Side-chain replacements in a minibinder against a bacterial ArsR-type protein

The target was a bacterial protein containing an ArsR-type helix-turn-helix domain.

Target sequence: MTNTFTALSDPTRRKLLDRLSEAGGLTLGQLGEGLPMTRQAVAKHLAVLEAAELVASHRDGRCKRHYLNPMPLAKLARRWLGQFETVPLAALAGYEGPVAASGAEAMAS

The site was mostly helical and drew on three stretches of the target: Thr4 to Glu22, Leu68 to Leu81, and Leu89 to the end of the chain.

The starting design was a 73-residue minibinder with two helices and no reliably predicted position on the target.

Starting sequence: VYYMRALAEMKLRLRYFIKAILRFIEAGERAARDGGGLKEFKKATKKFRKEAKKFIPALDEYEIALAIELASQ

Modelled complex:
Amino acid sequence: MTNTFTALSDPTRRKLLDRLSEAGGLTLGQLGEGLPMTRQAVAKHLAVLEAAELVASHRDGRCKRHYLNPMPLAKLARRWLGQFETVPLAALAGYEGPVAASGAEAMAS
Amino acid sequence: VYYMRALAEMKLRLRYFIKAILRFIEAGERAARDGGGLKEFKKATKKFRKEAKKFIPALDEYEIALAIELASQ
Repeated sequence: MTNTFTALSDPTRRKLLDRLSEAGGLTLGQLGEGLPMTRQAVAKHLAVLEAAELVASHRDGRCKRHYLNPMPLAKLARRWLGQFETVPLAALAGYEGPVAASGAEAMAS
Repeated sequence: VYYMRALAEMKLRLRYFIKAILRFIEAGERAARDGGGLKEFKKATKKFRKEAKKFIPALDEYEIALAIELASQ
């Protein structure tokens, strides 16, 4: 249910992924070092990342170690590269058009 | 040694790709919110494409190297 974009929509989760991109095999405590949040809050963010399959974990004795799973990002990259080759980059940068036109459409989703 | 080299390259390309995708998301959010940073968003989109083109082959090669390594055990 949790997709890659939803999982990446939070700055804390993006920071956790950035840390995992630097070093794998990190414990919950290591991932949360220096963050202004509780261990429980970090664990909730990790659970969202695991549900999106962006993070994999393995037990190493009594420690749970976390690793970046590149597969959802590879799928995202392949999909976007295909779209870029058929759609000009300027169109993608414009989304639904200029931001100033947002009042004309009450579309969500 | 093939496995170790492919792993190292995949890790390097993954690290740069993660940074590119995070910047792409951040710039896109800013552009959507107030129209600011559209030039930066276009730059981030281009960087994202460039890093994706490096990352995908590196991951594919790592997957092959891993399969060979596992088969030898």

All structures and outcomes here were computed rather than measured, so they are plausible but untested. Each candidate was made from, and compared with, the best design so far, called the reference. Replacements always refer to binder residues.

The first candidate carried Ile18Val, in the first helix. Without a reliable starting pose, the contacts of Ile18 were unknown. The replacement was computed to be favorable, and the candidate became the reference. The binder now took a defined position, with Val18 against target Leu17 and Ser21. Valine keeps the branched shape of isoleucine with one carbon fewer, which may have let the helix settle closer.

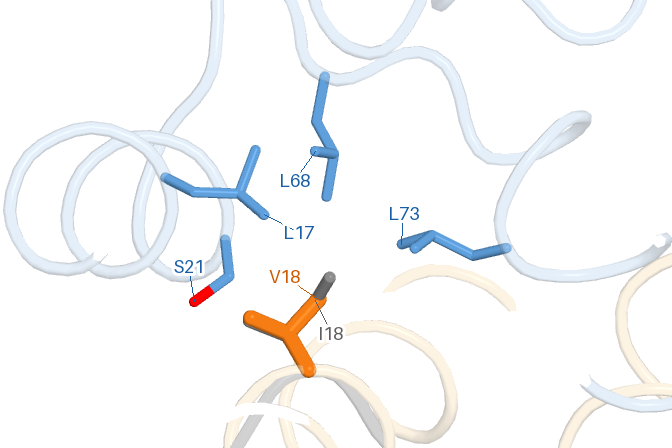
Ile18Val is shown with the old side chain gray, the new one orange, and target Leu17, Ser21, Leu68 and Leu73 blue. Throughout, dashed lines are the polar contacts of just the one model drawn; the text goes by what most predictions agree on, which may be fewer bonds.

One turn along, Ile21Leu changed a residue that only grazed target Leu8, Leu73 and Leu76. The computed effect was favorable, and the replacement was kept. Leu21 rested against target Leu8, and binder Phe48 gained a contact with target Leu76. Moving the branch away from the backbone probably improved the fit among these nonpolar side chains.

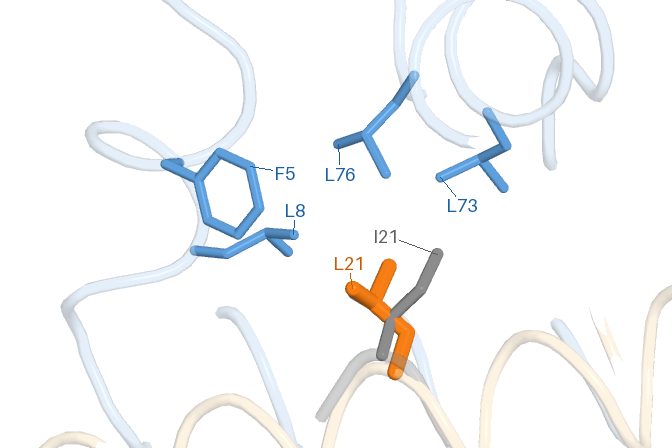
Ile21Leu is shown with target Phe5, Leu8, Leu73 and Leu76.

In the second helix, Leu59Phe replaced a leucine lying against target Pro70. It was computed to be strongly favorable and entered the reference. Phe59 covered target Pro70, Met71 and Ala74, although binder Phe55 lost its contact with that proline. The broad ring likely buried more of the beginning of this target helix than leucine could.

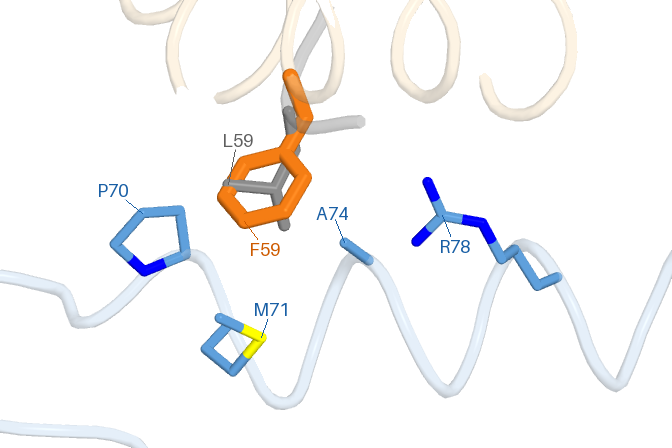
Leu59Phe appears beside target Pro70, Met71, Ala74 and Arg78.

Leu22Ile altered a first-helix residue that leaned on target Arg14 and Asp18. The computed result was neutral, so leucine stayed. Isoleucine met the same partners, suggesting that either shape could cover the carbon portions of these charged side chains.

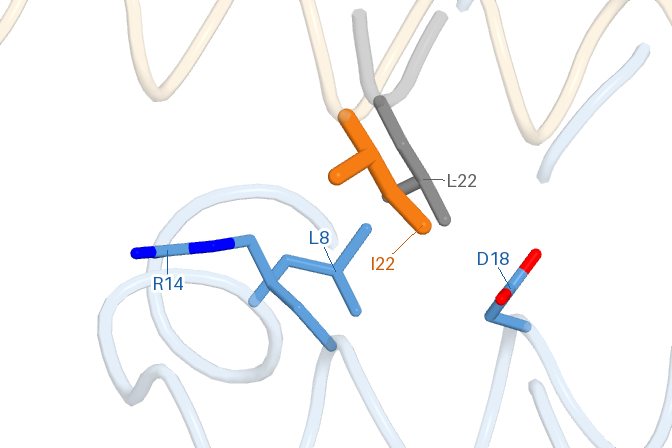
Leu22Ile is drawn with target Leu8, Arg14 and Asp18.

The next candidate combined Arg15His in the first helix with Phe48Ala and Glu51Arg in the second. Arg15 had touched target Ser21 and Glu22, Phe48 had touched target Leu76 and Trp80, and Glu51 had no lasting partner. Together they were computed to make little difference and were not kept. In a shifted pose, His15 hydrogen-bonded to target Ser21, including its backbone, and still met Glu22. Ala48 retained only target Trp80, and Arg51 remained free. Binder Phe17 gained target Trp80, while binder Thr45 lost target Phe84. Gains and losses may have cancelled.

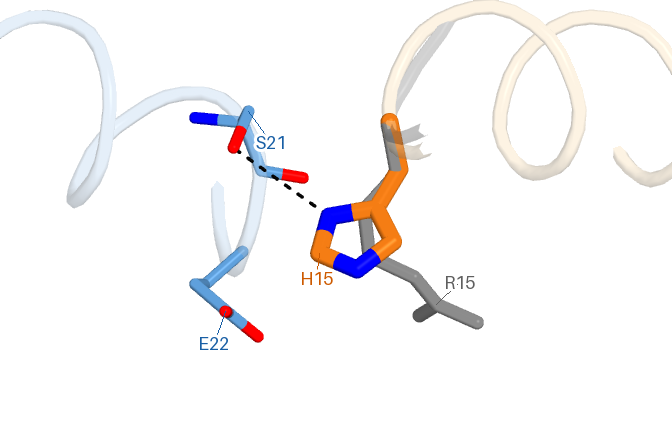
Arg15His is shown near target Ser21 and Glu22, with the old binder overlaid on the new pose.

Leu21Trp, Leu22Trp and Phe41Met were tried together. In the reference, Leu21 contacted target Phe5 and Leu76, Leu22 contacted target Arg14 and Asp18, and second-helix Phe41 contacted target Val99. The set was computed to be strongly unfavorable and was dropped. No reliable pose remained. Two adjacent tryptophans may have overfilled the interface, though their effect could not be separated from that of the methionine.

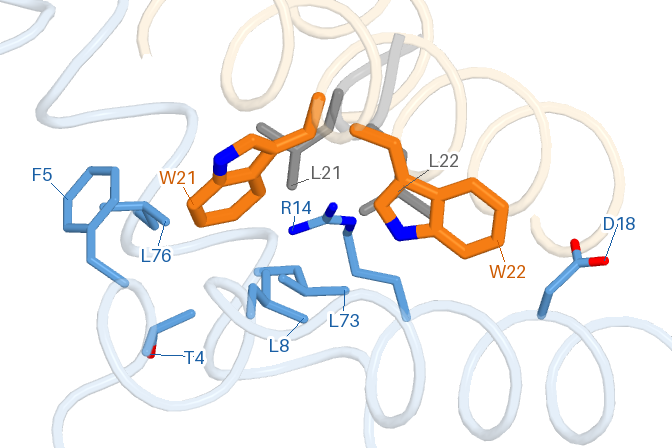
Leu21Trp and Leu22Trp appear among target Phe5, Leu8, Arg14, Asp18 and Leu76.

Another candidate joined Leu14Phe, Glu29Lys and Phe55Gln. In the first helix, Leu14 sat against target Leu68, Pro70 and Leu73, and Glu29 formed a salt bridge with target Arg14. In the second, Phe55 lay over target Leu73 and Ala74. The computed outcome was highly unfavorable, and the reference stood. The binder could no longer be placed with confidence. Crowding at 14, charge repulsion at 29 and lost nonpolar surface at 55 were all possible causes.

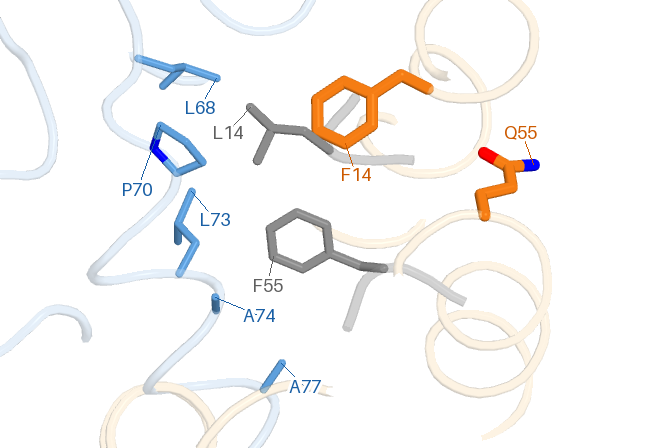
Leu14Phe and Phe55Gln are overlaid on the earlier pose, with target Leu68, Pro70, Leu73, Ala74 and Ala77.

Phe17Leu removed a first-helix ring that rested on target Leu73 and Ala77. It was computed to be roughly neutral and was not adopted. Leu17 only brushed target Leu73, while binder Thr45 lost target Phe84 and binder Phe55 lost target Leu73. The contacts did not explain why these losses cost so little.

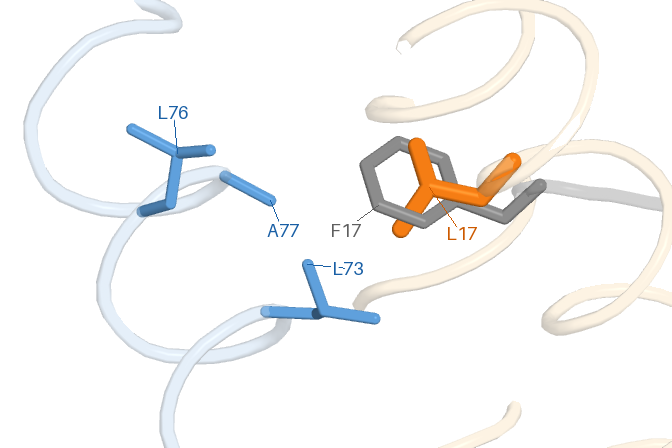
Phe17Leu is shown with target Leu73, Leu76 and Ala77.

Phe55Tyr added a hydroxyl to the ring over target Leu73 and Ala74. No clear change was computed, and phenylalanine remained. Tyr55 kept both contacts and hydrogen-bonded to the backbone of target Pro70. Binder Leu22, Ile25 and Arg49 gained target Leu17, Trp80 and Glu85, respectively, while binder Arg15 and Ala52 lost target Glu22 and Leu81. The new bond may only have repaid the cost of taking the hydroxyl out of water.

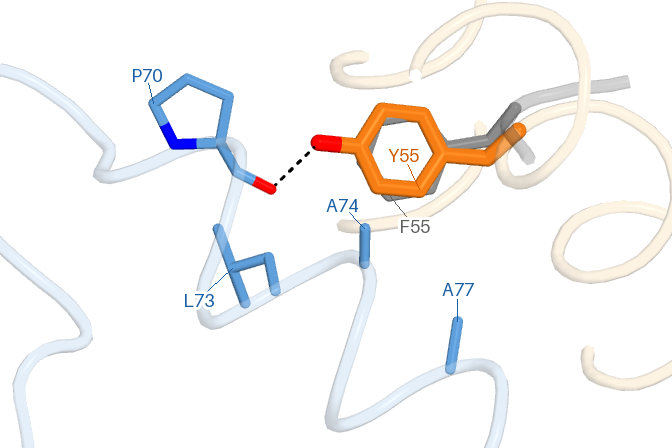
Phe55Tyr appears with target Pro70, Leu73, Ala74 and Ala77.

Phe17Met put a flexible chain in place of the ring against target Leu73 and Ala77. This was computed to be about even with the reference, which stayed. Met17 reached only target Leu73, and binder Phe55 lost its contact with that leucine. As with Leu17, a nonpolar side chain seemed sufficient without being aromatic.

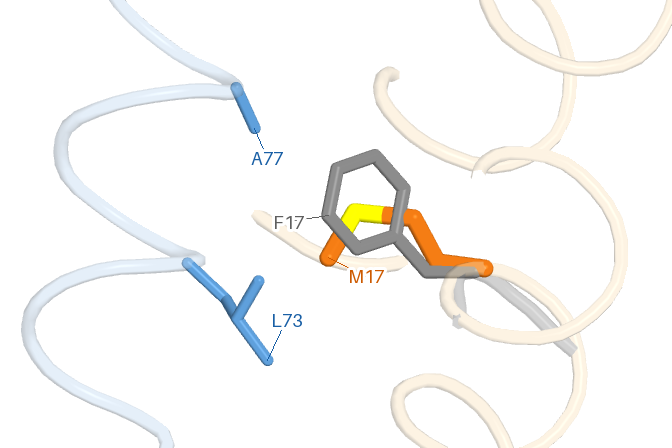
Phe17Met is shown near target Leu73 and Ala77, with the old binder overlaid on the new pose.

Ala31Thr, late in the first helix, changed a residue with no persistent target contact. Its computed effect was negligible, and it was set aside. Threonine found no partner either, consistent with a position outside the interface.

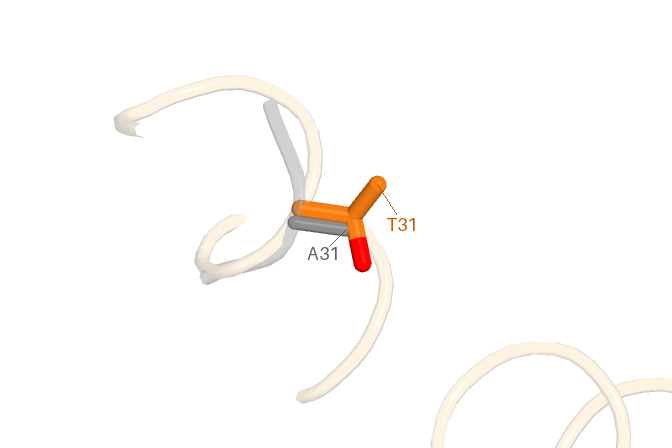
Ala31Thr is shown in an overlay, with no target residue close enough to draw.

Glu26Leu, Ala52Glu and Phe59Thr came as a group. First-helix Glu26 lay along target Arg14 and formed a salt bridge with it. Second-helix Ala52 fitted against target Ala77 and Leu81, and Phe59 covered target Pro70, Met71 and Ala74. Computed to be strongly unfavorable, the group was discarded. It left no dependable pose. Removing a charge pair, putting a charge against a nonpolar patch and losing the ring could each have contributed.

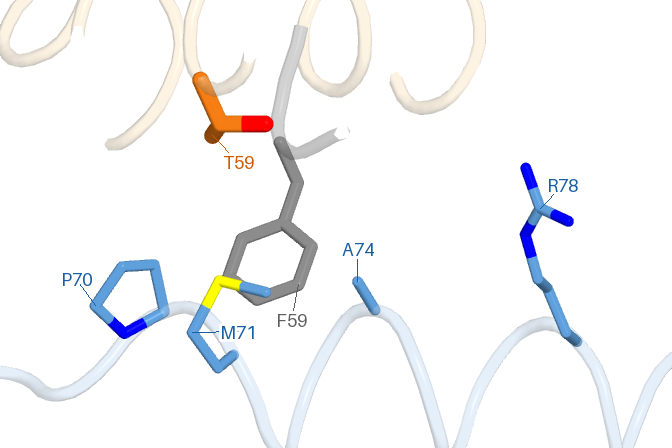
Phe59Thr is drawn with target Pro70, Met71, Ala74 and Arg78.

Phe24Leu shrank a first-helix residue touching target Trp80. The candidate was computed to be comparable to the reference and did not displace it. Leu24 maintained the contact, which apparently did not depend on one ring meeting another.

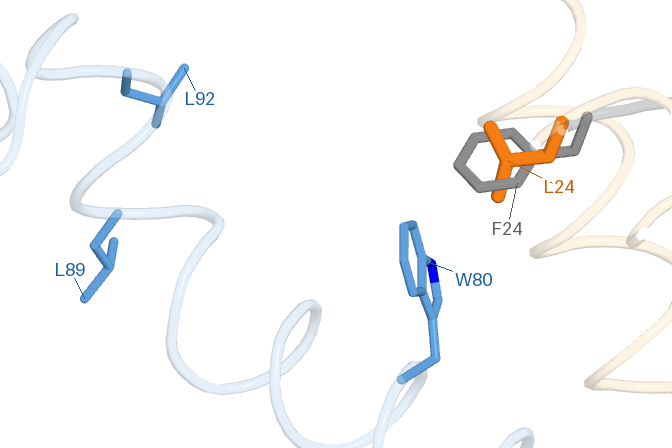
Phe24Leu appears beside target Trp80, Leu89 and Leu92.

Phe48Ala, Ile56Leu and Glu69Arg all fell in the second helix. Phe48 had contacted target Leu76 and Trp80, Ile56 had contacted target Ala77, Arg78 and Leu81, and Glu69 had no stable partner. This combination was computed to be favorable, and all three were carried forward. Ala48 kept target Trp80, Leu56 met target Ala74, Ala77 and Arg78, and Arg69 stayed free. Binder Thr45 lost target Phe84. Leucine may have fitted the target helix better, but no candidate isolated it, and Phe48Ala had otherwise appeared only in a neutral combination.

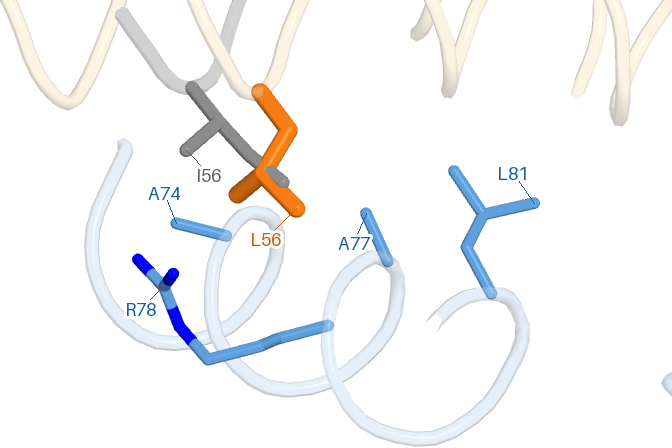
Ile56Leu is shown with target Ala74, Ala77, Arg78 and Leu81.

On this new reference, Phe59Asn exchanged the ring over target Pro70, Met71 and Ala74 for a small amide. The computed effect was strongly unfavorable, so Phe59 was retained. The binder moved, and Asn59 made a backbone hydrogen bond with target Arg78. Binder Met10, Leu14 and Leu21 lost target Pro70, Leu68 and Phe5, respectively, while binder Phe17, Val18 and Lys19 gained target Ala74, Leu73 and Glu22. With phenylalanine well ahead of both leucine and asparagine, this position appeared to need a broad nonpolar surface.

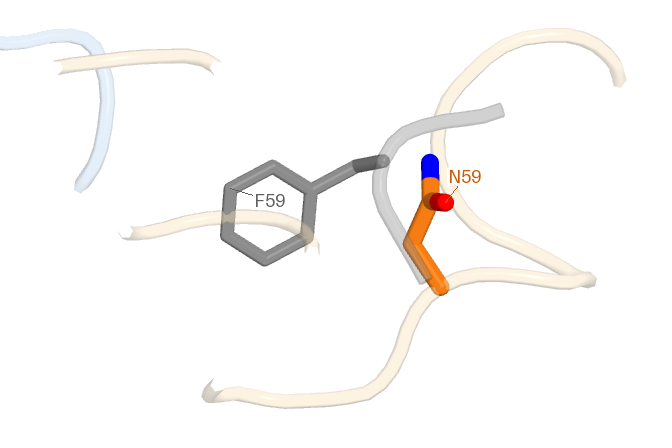
Phe59Asn is shown in an overlay, with no target residue within drawing range.

Thr45Tyr, Arg49Leu and Leu56Gln were combined along the second helix. Thr45 had touched target Ala106, Arg49 had stretched across target Trp80, Leu81 and Met107, and Leu56 had met target Ala74, Ala77 and Arg78. The candidate was computed to be unfavorable and was not kept. In an altered pose, Tyr45 skimmed target Phe84, Leu49 scarcely reached target Trp80, and Gln56 lay against target Arg78 and Leu81. Binder Leu14 gained target Leu73, and binder Leu21 and Phe24 gained target Trp80. These gains probably fell short of offsetting looser second-helix packing, though no single replacement could be blamed.

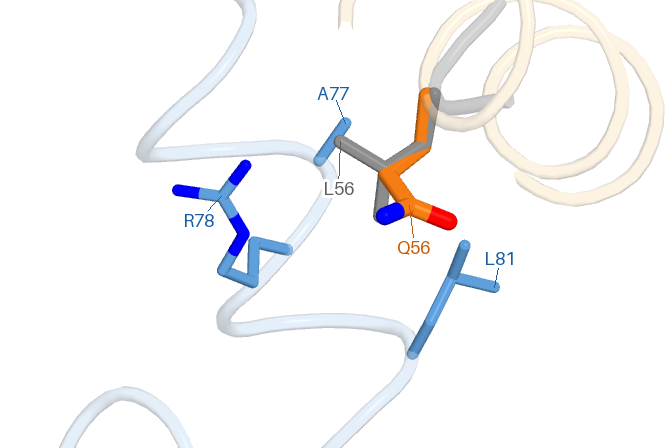
Leu56Gln is shown in an overlay with target Ala77, Arg78 and Leu81.

Phe41Leu replaced a ring lying among target Tyr95, Val99 and Ser102. The computed outcome was essentially unchanged, and the reference held. Leu41 made only a glancing contact with target Val99, so packing at this spot may have contributed little.

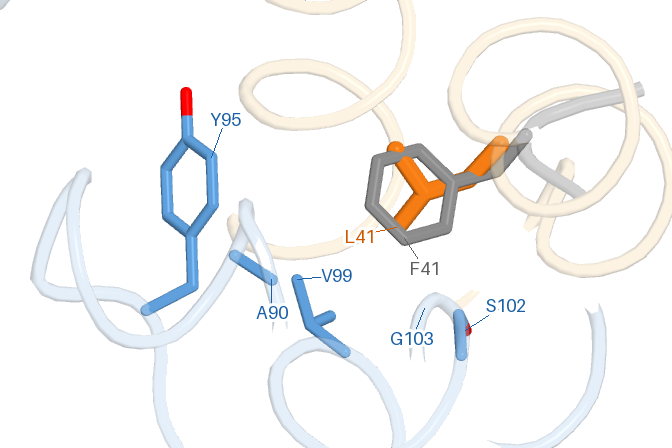
Phe41Leu appears with target Ala90, Tyr95, Val99, Ser102 and Gly103.

Phe17Lys introduced a charge where the ring met target Leu73 and Ala77. It was computed to be highly unfavorable and was rejected. No trustworthy pose emerged. Since leucine and methionine had been tolerated, the likely problem was burying a charge against nonpolar residues rather than losing the ring.

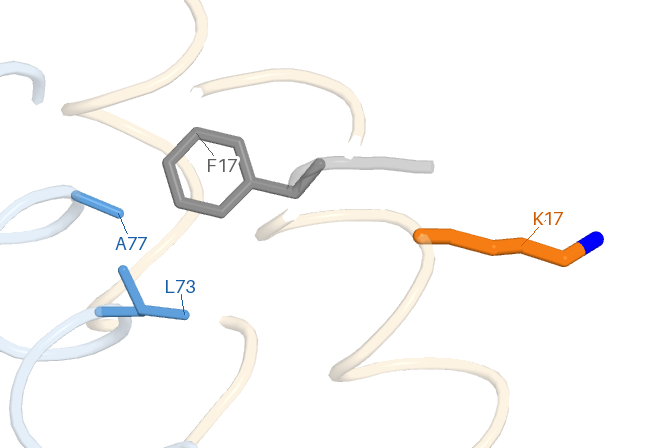
Phe17Lys is overlaid on the earlier pose, with target Leu73 and Ala77.

Met10Glu changed a first-helix residue resting on target Pro70. A strongly unfavorable effect was computed, and methionine stayed. Glu10 had no lasting target contact. Binder Ala52 and Lys53 lost target Leu81, while binder Leu38 gained target Val99. A carboxylate probably could not stand in for methionine against the nonpolar proline ring.

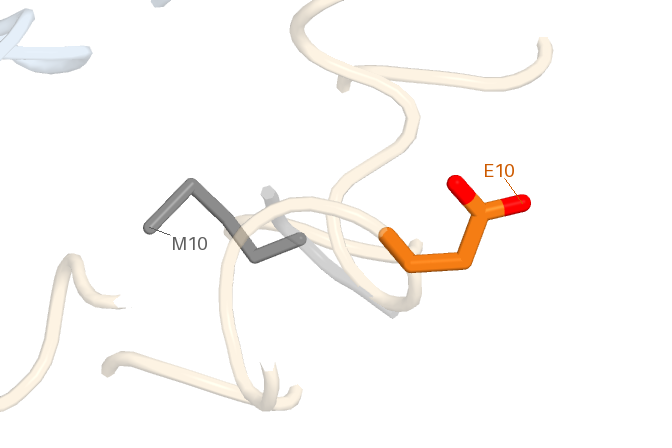
Met10Glu is shown in an overlay, with no target residue near enough to draw.

The best design overall carried Ile18Val, Ile21Leu, Phe48Ala, Ile56Leu, Leu59Phe and Glu69Arg. It was computed to be far more favorable than the start, with a confidently predicted interface.

Final sequence: VYYMRALAEMKLRLRYFVKALLRFIEAGERAARDGGGLKEFKKATKKARKEAKKFLPAFDEYEIALAIRLASQ

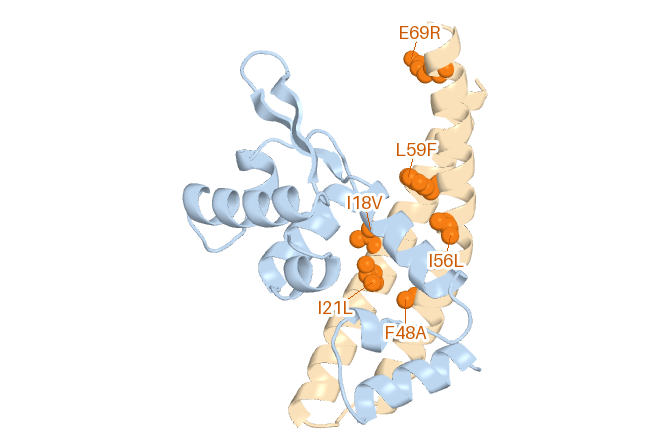
The final complex is shown with the target pale blue, the binder pale orange, and side chains that differ from the start as orange spheres.

The predictions favored a binder that covered the target from Leu68 to Leu81 with nonpolar side chains. The clearest preferences were phenylalanine at binder position 59, methionine over glutamate at 10, and phenylalanine, leucine or methionine at 17. Binder Leu14, Ala48, Ala52, Phe55 and Leu56 completed that face, and tyrosine also served at 55. Toward the target's early helices, shape appeared to matter, with valine at binder position 18 and leucine at 21 each preferred to isoleucine.

Salt bridges bordered this surface, linking binder Glu26 and Glu29 to target Arg14, binder Lys19 to target Asp18 and Glu22, binder Lys42 to target Glu105, and binder Asp60 to target Arg78, though none was tested alone. Binder positions 22, 24, 31 and 41 accepted modest replacements. The predictions argued against glutamate at 10, lysine at 17 and a small polar residue at 59. Less certainly, because these came in groups, they also disfavored added bulk at 14, 21, 22 and 45, loss of the acids at 26 and 29 or the arginine at 49, and polar or charged residues such as glutamate at 52 and glutamine at 55 and 56.